# Substitutions in a nanobody against a bacterial ABC transporter ATP-binding protein

The target was a bacterial ABC transporter ATP-binding protein, and the binder was a nanobody (VHH). All structures and outcomes were computed rather than measured, so every effect on binding should be read as a prediction.

Target sequence: MSPHTSVLTLDEVSIEFGGITALDGVTFDVRAGQICGLIGPNGAGKTTLFNCITRIYQPSGGRITWKGDDLLKVRPHALASAGIARTFQNLALFGGMTVFENTMAGGSSVKGGKRQMRDRAWALIERLELVDVADHHAAGLPFGTLKRVELARALMSEPQLLLLDEPAGGLTHSEVKELGDLIVSLRDEFGFAALLVEHHMGLVLGISDHVVALDFGHKIFEGTPAEVKDNPAVVAAYLGRAA

Starting design: QVQLQESGGGLVQAGGSLRLSCAASGRTIVLLIMGWYRQAPGKEREFVATILSRGNADYADSVKGRFTISRDNAKNTVYLQMNSLKPEDTAVYYCAAGSIFVPVESFYNPANIAYWGQGTQVTVSS

Co-folded model of the target and the binder:
Amino acid sequence: MSPHTSVLTLDEVSIEFGGITALDGVTFDVRAGQICGLIGPNGAGKTTLFNCITRIYQPSGGRITWKGDDLLKVRPHALASAGIARTFQNLALFGGMTVFENTMAGGSSVKGGKRQMRDRAWALIERLELVDVADHHAAGLPFGTLKRVELARALMSEPQLLLLDEPAGGLTHSEVKELGDLIVSLRDEFGFAALLVEHHMGLVLGISDHVVALDFGHKIFEGTPAEVKDNPAVVAAYLGRAA
Amino acid sequence: QVQLQESGGGLVQAGGSLRLSCAASGRTIVLLIMGWYRQAPGKEREFVATILSRGNADYADSVKGRFTISRDNAKNTVYLQMNSLKPEDTAVYYCAAGSIFVPVESFYNPANIAYWGQGTQVTVSS
């Protein structure tokens, strides 16, 4: 698939809760192999948008297209089969399960024999430098290690789109840089597109190919990281929320 | 993309041994299904051996017990140790690779192999 081909398209996506507009005509696309950052202050609509894409919420209006098909007809349990995986934030690991068991859980909807799934899980554990903790319970591992486990679990389904929901949470600045480098290397190796949500700009500006900024449920700007960083509307949105 | 470079082929007497190497670049072999095929003159390429993550291996019946596949992740290299060689083992040996996301059963059909090496000649004289 060509790098300039749109694989995910949102067209005038809107949603209301009790008469309050949470998304208002949001339009953008994500292209094959692209890391697309989605930024904005808290309450801008980022999580609502991810919940629409993952089919937790049904939009009131608009269309979402995934690889030419209507994504709004896909049920949440079928997302992994459709090639979409979401991780971080509200998709916490099962603390009472081992690293290996958490990783295996990401492959539960994928066709294949148990032996093939175990071999895949071990390959991902090895790639993500988790061999030494594979038999440890996830509870109590360092946050940086848990982020790698979450990536292993998400990659088990061989996603074509990876939804990264605030992956930098709980990490130091150096750990955020390491995580960013890891995400880019995995994209280069696996070829997935990614939609990356953060309210802090550091990771997004460091690894995104394209950035979309939301405020009050609508897109206020999109462009390269450099264009978005200094955009007056984007700056104003963050300053207004801080005040 | 993935590039595969074989070495270690040559001429050997029946009953002898050779060790083939396949160095991979462009991707870690941890994320690949790696293996060996061979092609004798006038014949189709045939499966010889494959190795999965954690070192699980499978062999063609004709080489089982005589050939051993192994890997060294630090060198990004897969090996084929060939013992008790027979004249019937004479062939060009090819390193082959596929993604861990492709079913392992697809590795047994040469048409499904994503990456091939250039081949190395093994000749076993009687």

Residues are numbered sequentially along each chain, without an antibody numbering scheme.

The starting design sat on a mostly helical surface. In CDR1, R27 hydrogen-bonded to the backbone of target E189, while V30 and L31 lay against target A123, E126, R127, E189 and F190. In CDR2, S53 hydrogen-bonded to the backbone of target D119, and R54 rested on target W122. Framework residues R71 and N73 both engaged target E126. In CDR3, I100 touched target A123, F101 met target R120, E158 and F190, and P103 leaned on target Q116.

Each mutant was compared with the working design, the best one up to that point, and a substitution was carried forward only if the mutant ranked higher.

## 1. L31→F

Binder L31, in CDR1, contacted target R127, E189 and F190. With phenylalanine in its place, the mutant ranked lower than the starting design. It could not be placed reliably on the target, possibly because the rigid ring needed more room than leucine.

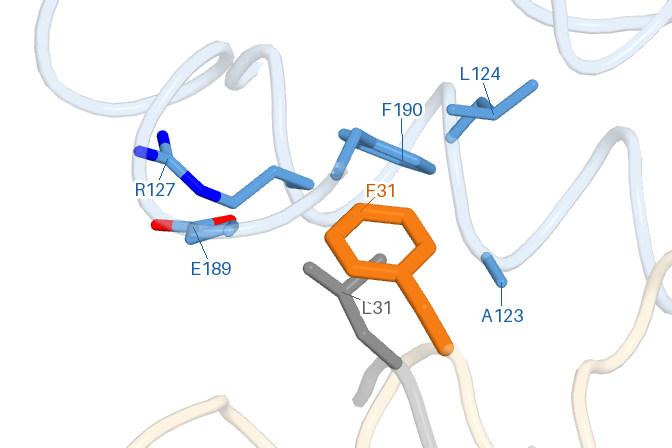
L31→F, with the old side chain in gray, the new one in orange, and target residues including R127, E189 and F190 in blue. Each close-up shows one of several predicted models, with close polar atoms joined by dashes; a bond that most other predictions lack is treated as absent in the text.

## 2. F101→V

F101→V put a small branched side chain in place of the CDR3 ring that lay against target R120, E158 and F190. Predicted affinity decreased. The mutant's pose was uncertain, but valine was probably too short to span the surface the ring had covered.

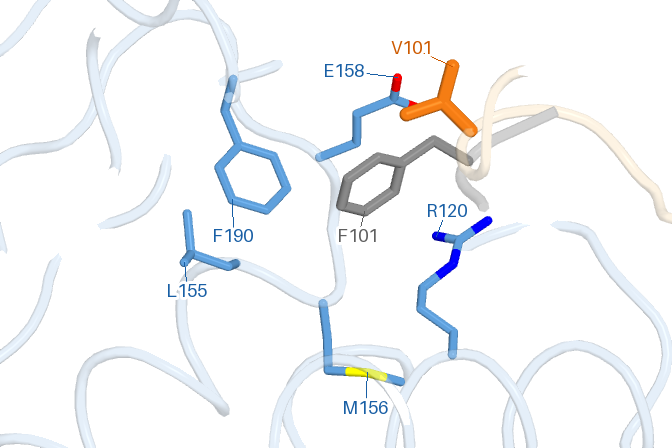
F101→V overlaid on the earlier pose, near target R120, E158 and F190.

## 3. V30→D

Binder V30, a CDR1 residue touching target A123 and E126, was changed to aspartate. The modelled interface deteriorated, and no dependable pose emerged. A likely cause was the exchange of a nonpolar contact for a negative charge beside the acidic target E126.

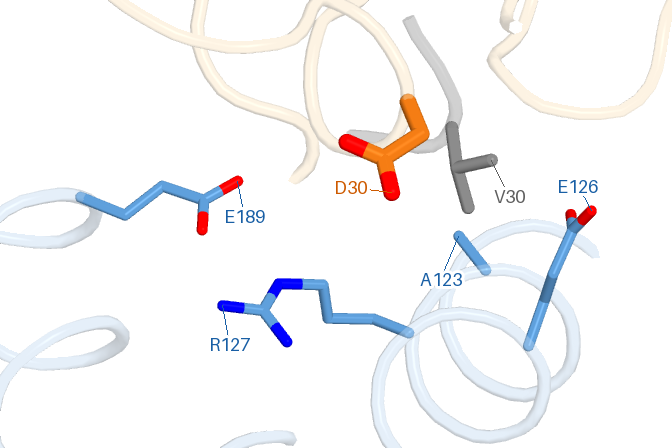
V30→D with target A123, E126, R127 and E189.

## 4. N56→Y

In CDR2, N56 only grazed target R115. Substituting tyrosine increased predicted affinity, and this mutant became the working design.

Y56 lay against target R115, plausibly because an aromatic ring offers arginine a broader surface than a short amide does. Elsewhere, the backbones of binder S53 and R54 gained hydrogen bonds to target D119, and target A123 gained contact with binder L31 while losing it with I100. These shifts may have contributed too.

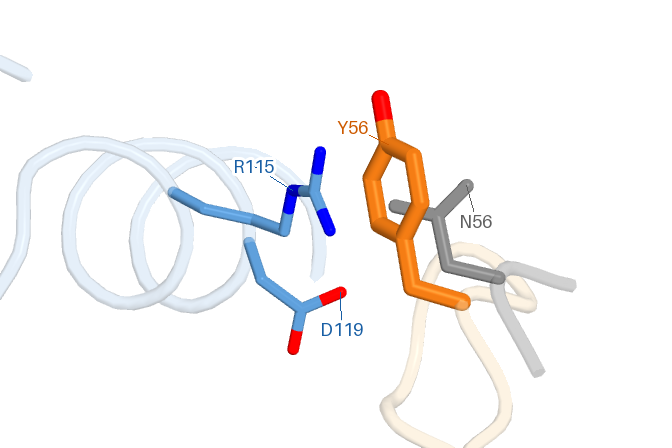
N56→Y beside target R115 and D119.

## 5. L31→Y

Binder L31, now in contact with target A123, L124, R127 and F190, was replaced by tyrosine. The mutant ranked far lower than the working design and had no trustworthy placement. Like phenylalanine, tyrosine may have crowded the site, with the added cost of fitting a hydroxyl into largely nonpolar surroundings.

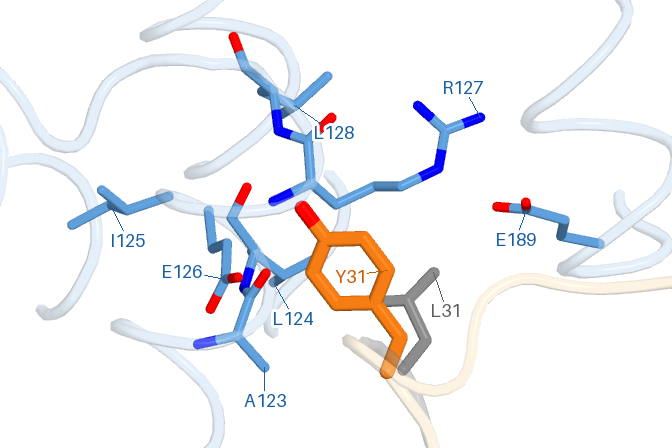
L31→Y overlaid on the earlier pose, near target A123, L124, R127 and E189.

## 6. F101→Y

F101→Y added a hydroxyl to the binder ring that met target R120, E158 and F190. The modelled interface improved, and the substitution joined Y56 in the working design.

Y101 kept those contacts, reached target L155 and hydrogen-bonded to its backbone. The hydroxyl probably supplied a polar anchor without sacrificing the ring's packing. Next door, binder I100 gained contact with target A123 and L124 but lost a backbone hydrogen bond to target Q116.

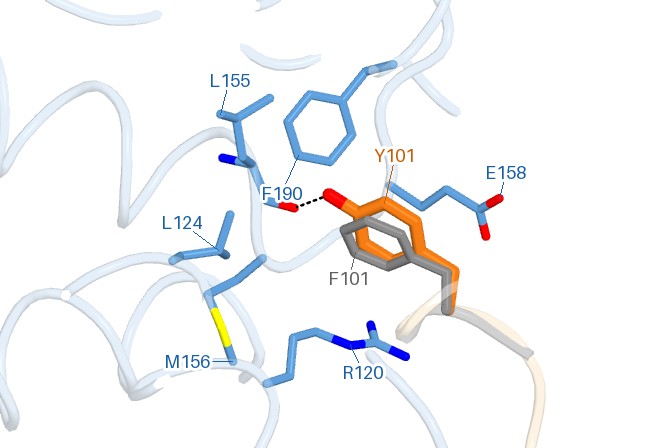
F101→Y among target R120, L155, E158 and F190.

## 7. I100→L

Binder I100 nestled against target R120, A123 and L124, and its backbone hydrogen-bonded to R120. When it was changed to leucine, predicted affinity decreased sharply. The pose was too uncertain to assign new contacts. Since the two residues match in size and are both nonpolar, the result suggested that shape mattered, perhaps isoleucine's branch close to the backbone.

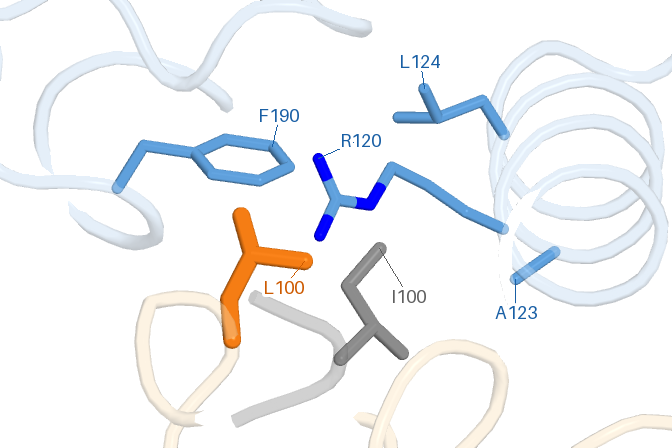
I100→L overlaid on the earlier pose, with target R120, A123, L124 and F190.

## 8. Y101→N

Asparagine replaced binder Y101, which touched target R120, L155, E158 and F190 and hydrogen-bonded to the L155 backbone. The modelled interface deteriorated severely, leaving no reliable binding geometry. Asparagine can form hydrogen bonds, but like valine it presumably lacked the reach and flat surface of a ring.

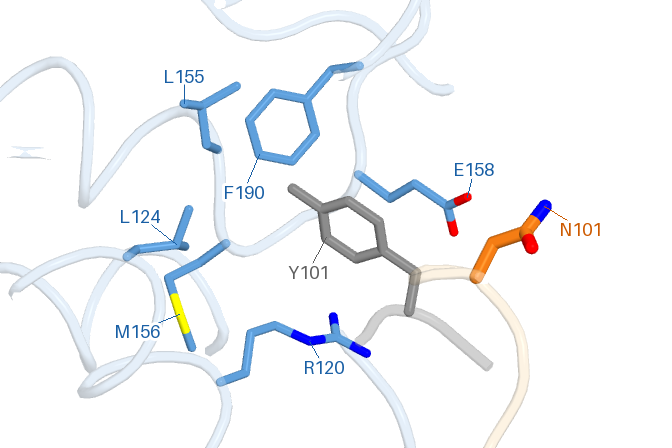
Y101→N overlaid on the earlier pose, near target R120, L155, E158 and F190.

## 9. L31→V

L31→V shortened the binder side chain lying against target A123, L124, R127 and F190. Predicted affinity was essentially unchanged, so the working design kept leucine.

V31 retained only target R127 and F190. Target D119 lost its contact with binder L52 and its hydrogen bonds to the S53 and R54 backbones. In exchange, binder R71 formed a salt bridge with target E126, the Y101 backbone hydrogen-bonded to target R120, and P103 met target Q116. The gains and losses may have roughly cancelled.

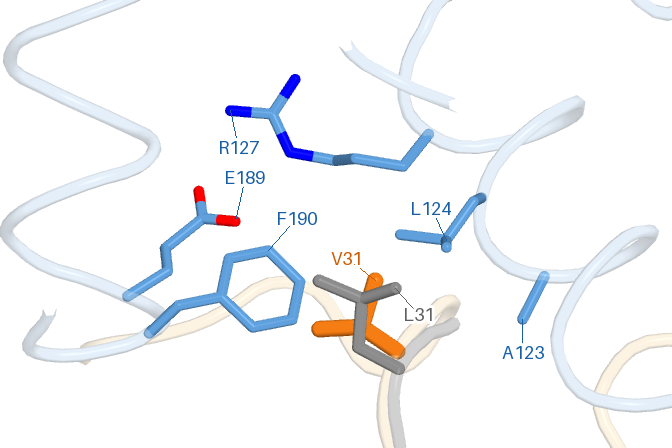
L31→V with target A123, L124, R127 and F190.

## 10. I100→W

Tryptophan was substituted for binder I100, the CDR3 residue in contact with target R120, A123 and L124. This mutant ranked far lower, and its position on the target was unresolved. The bulky indole probably could not fit a site where even leucine's altered branching had been poorly tolerated.

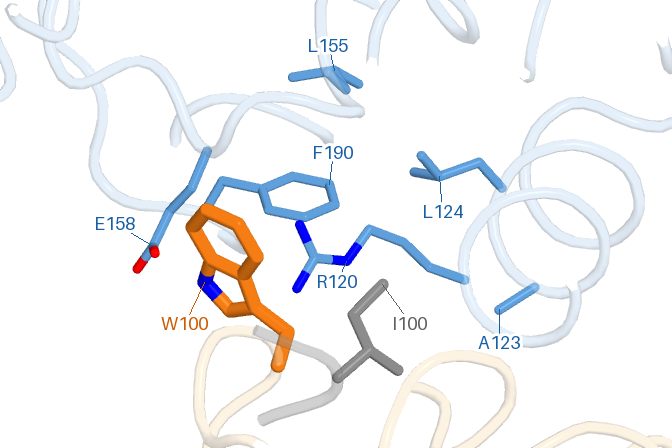
I100→W overlaid on the earlier pose, near target R120, A123, L124 and L155.

## 11. L31→F

L31→F was tried again, now alongside Y56 and Y101, where the leucine touched target A123, L124, R127 and F190. Predicted affinity decreased.

This time the mutant could be placed, and F31 reached the same target residues as leucine. However, binder V30 lost contact with target E126 and R127, and binder I100 with target A123. Binder R54 gained a contact with target D119, and the I100 backbone a hydrogen bond to target Q116. The ring seemed to fit at the expense of its neighbours' packing.

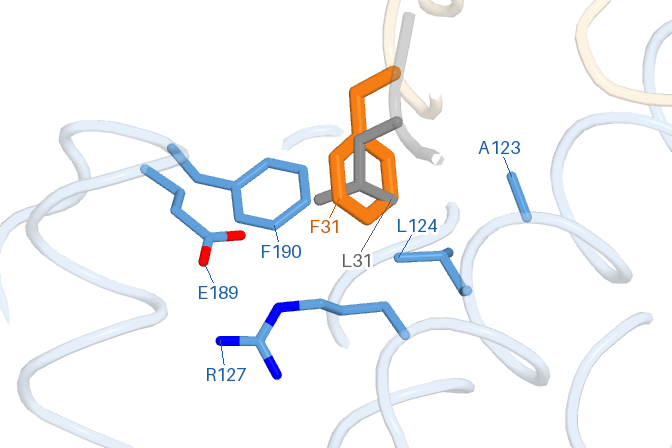
L31→F among target A123, L124, R127, E189 and F190.

## 12. V30→W

Binder V30, which rested on target A123, E126 and R127, was exchanged for tryptophan. A large decrease in predicted affinity followed, with no credible pose. Together with the aspartate result, this suggested that position 30 sat close to the target helix and suited a small nonpolar side chain.

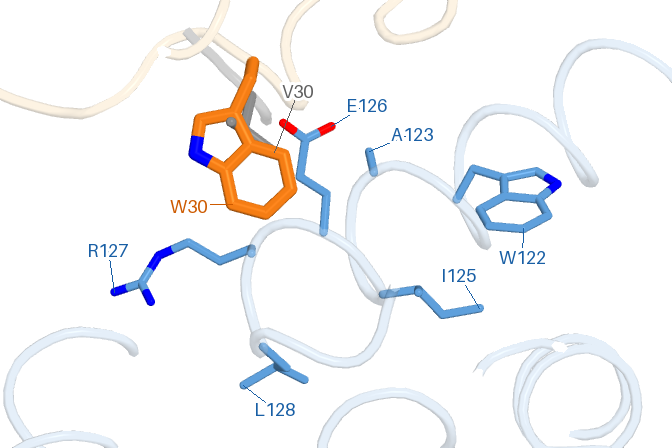
V30→W overlaid on the earlier pose, near target W122, A123, E126 and R127.

## 13. Y56→D

Aspartate replaced binder Y56, which by now both lay against target R115 and hydrogen-bonded to it. The mutant ranked higher and became the working design, carrying D56 and Y101.

D56 stayed in contact with target R115 and formed a salt bridge with it. Charge pairing probably served this arginine better than either tyrosine's ring or the similarly sized but neutral asparagine.

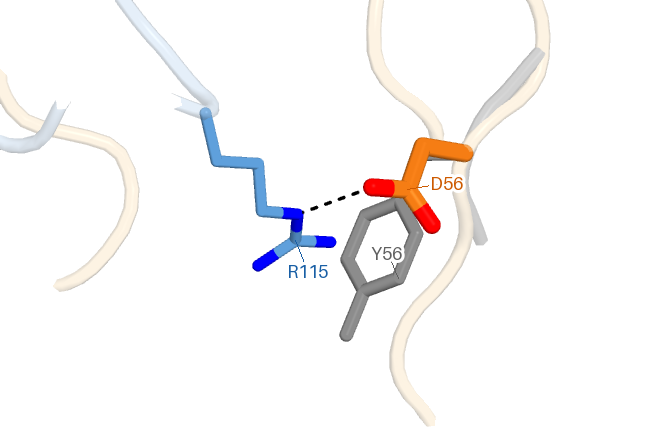
Y56→D beside target R115.

## 14. S53→K

In CDR2, S53 touched target A123, and its backbone hydrogen-bonded to target D119. With lysine there, the modelled interface deteriorated greatly, and the binder could not be positioned with confidence. Despite the acidic D119 nearby, a long charged side chain probably had too little room where the loop approached the helix.

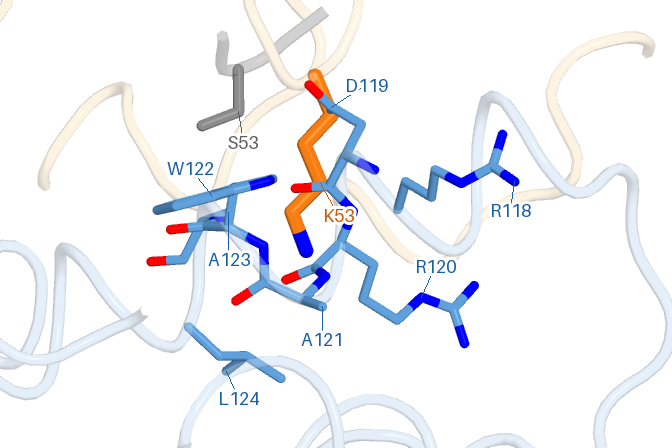
S53→K overlaid on the earlier pose, near target D119, W122 and A123.

## The final design

The best design was mutant 13, which differed from the start by N56→D and F101→Y. It ranked far higher than the starting design, although its predicted interface was only moderately confident.

Final sequence: QVQLQESGGGLVQAGGSLRLSCAASGRTIVLLIMGWYRQAPGKEREFVATILSRGDADYADSVKGRFTISRDNAKNTVYLQMNSLKPEDTAVYYCAAGSIYVPVESFYNPANIAYWGQGTQVTVSS

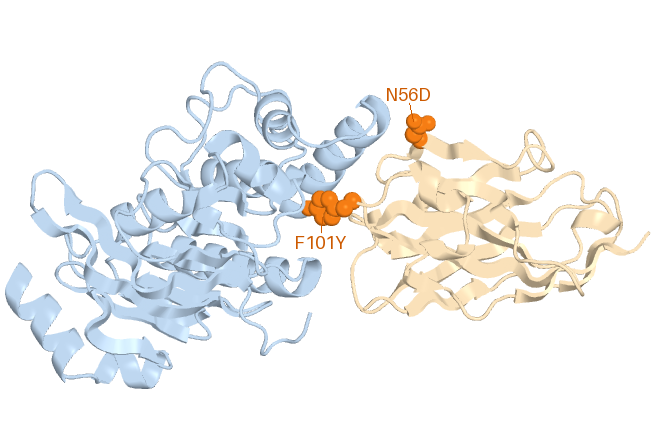
The final complex, with the target in pale blue, the binder in pale orange, and the changed side chains D56 and Y101 as orange spheres.

## What this target wants from a binder

The predictions favored closely fitted nonpolar side chains around target A123, L124 and F190. That meant valine at binder position 30, leucine or valine at 31, and isoleucine at 100. At position 101 they favored an aromatic ring against target R120, E158 and F190, preferably tyrosine, which also hydrogen-bonded to the target L155 backbone.

Polar contacts bordered this core. Aspartate was the best residue tried at binder position 56, where it joined binder D58 in pairing with target R115. The backbones of binder S53 and R54 bonded to target D119, and those of V102 and V104 to target Q116, though these bonds were not tested separately.

The predictions argued against aromatic bulk at positions 30, 31 and 100, leucine at 100, aspartate at 30, lysine in place of the small serine at 53, and loss of the ring at 101. They favored preserving the shape of the core while adding polar groups where the target offered a matching partner.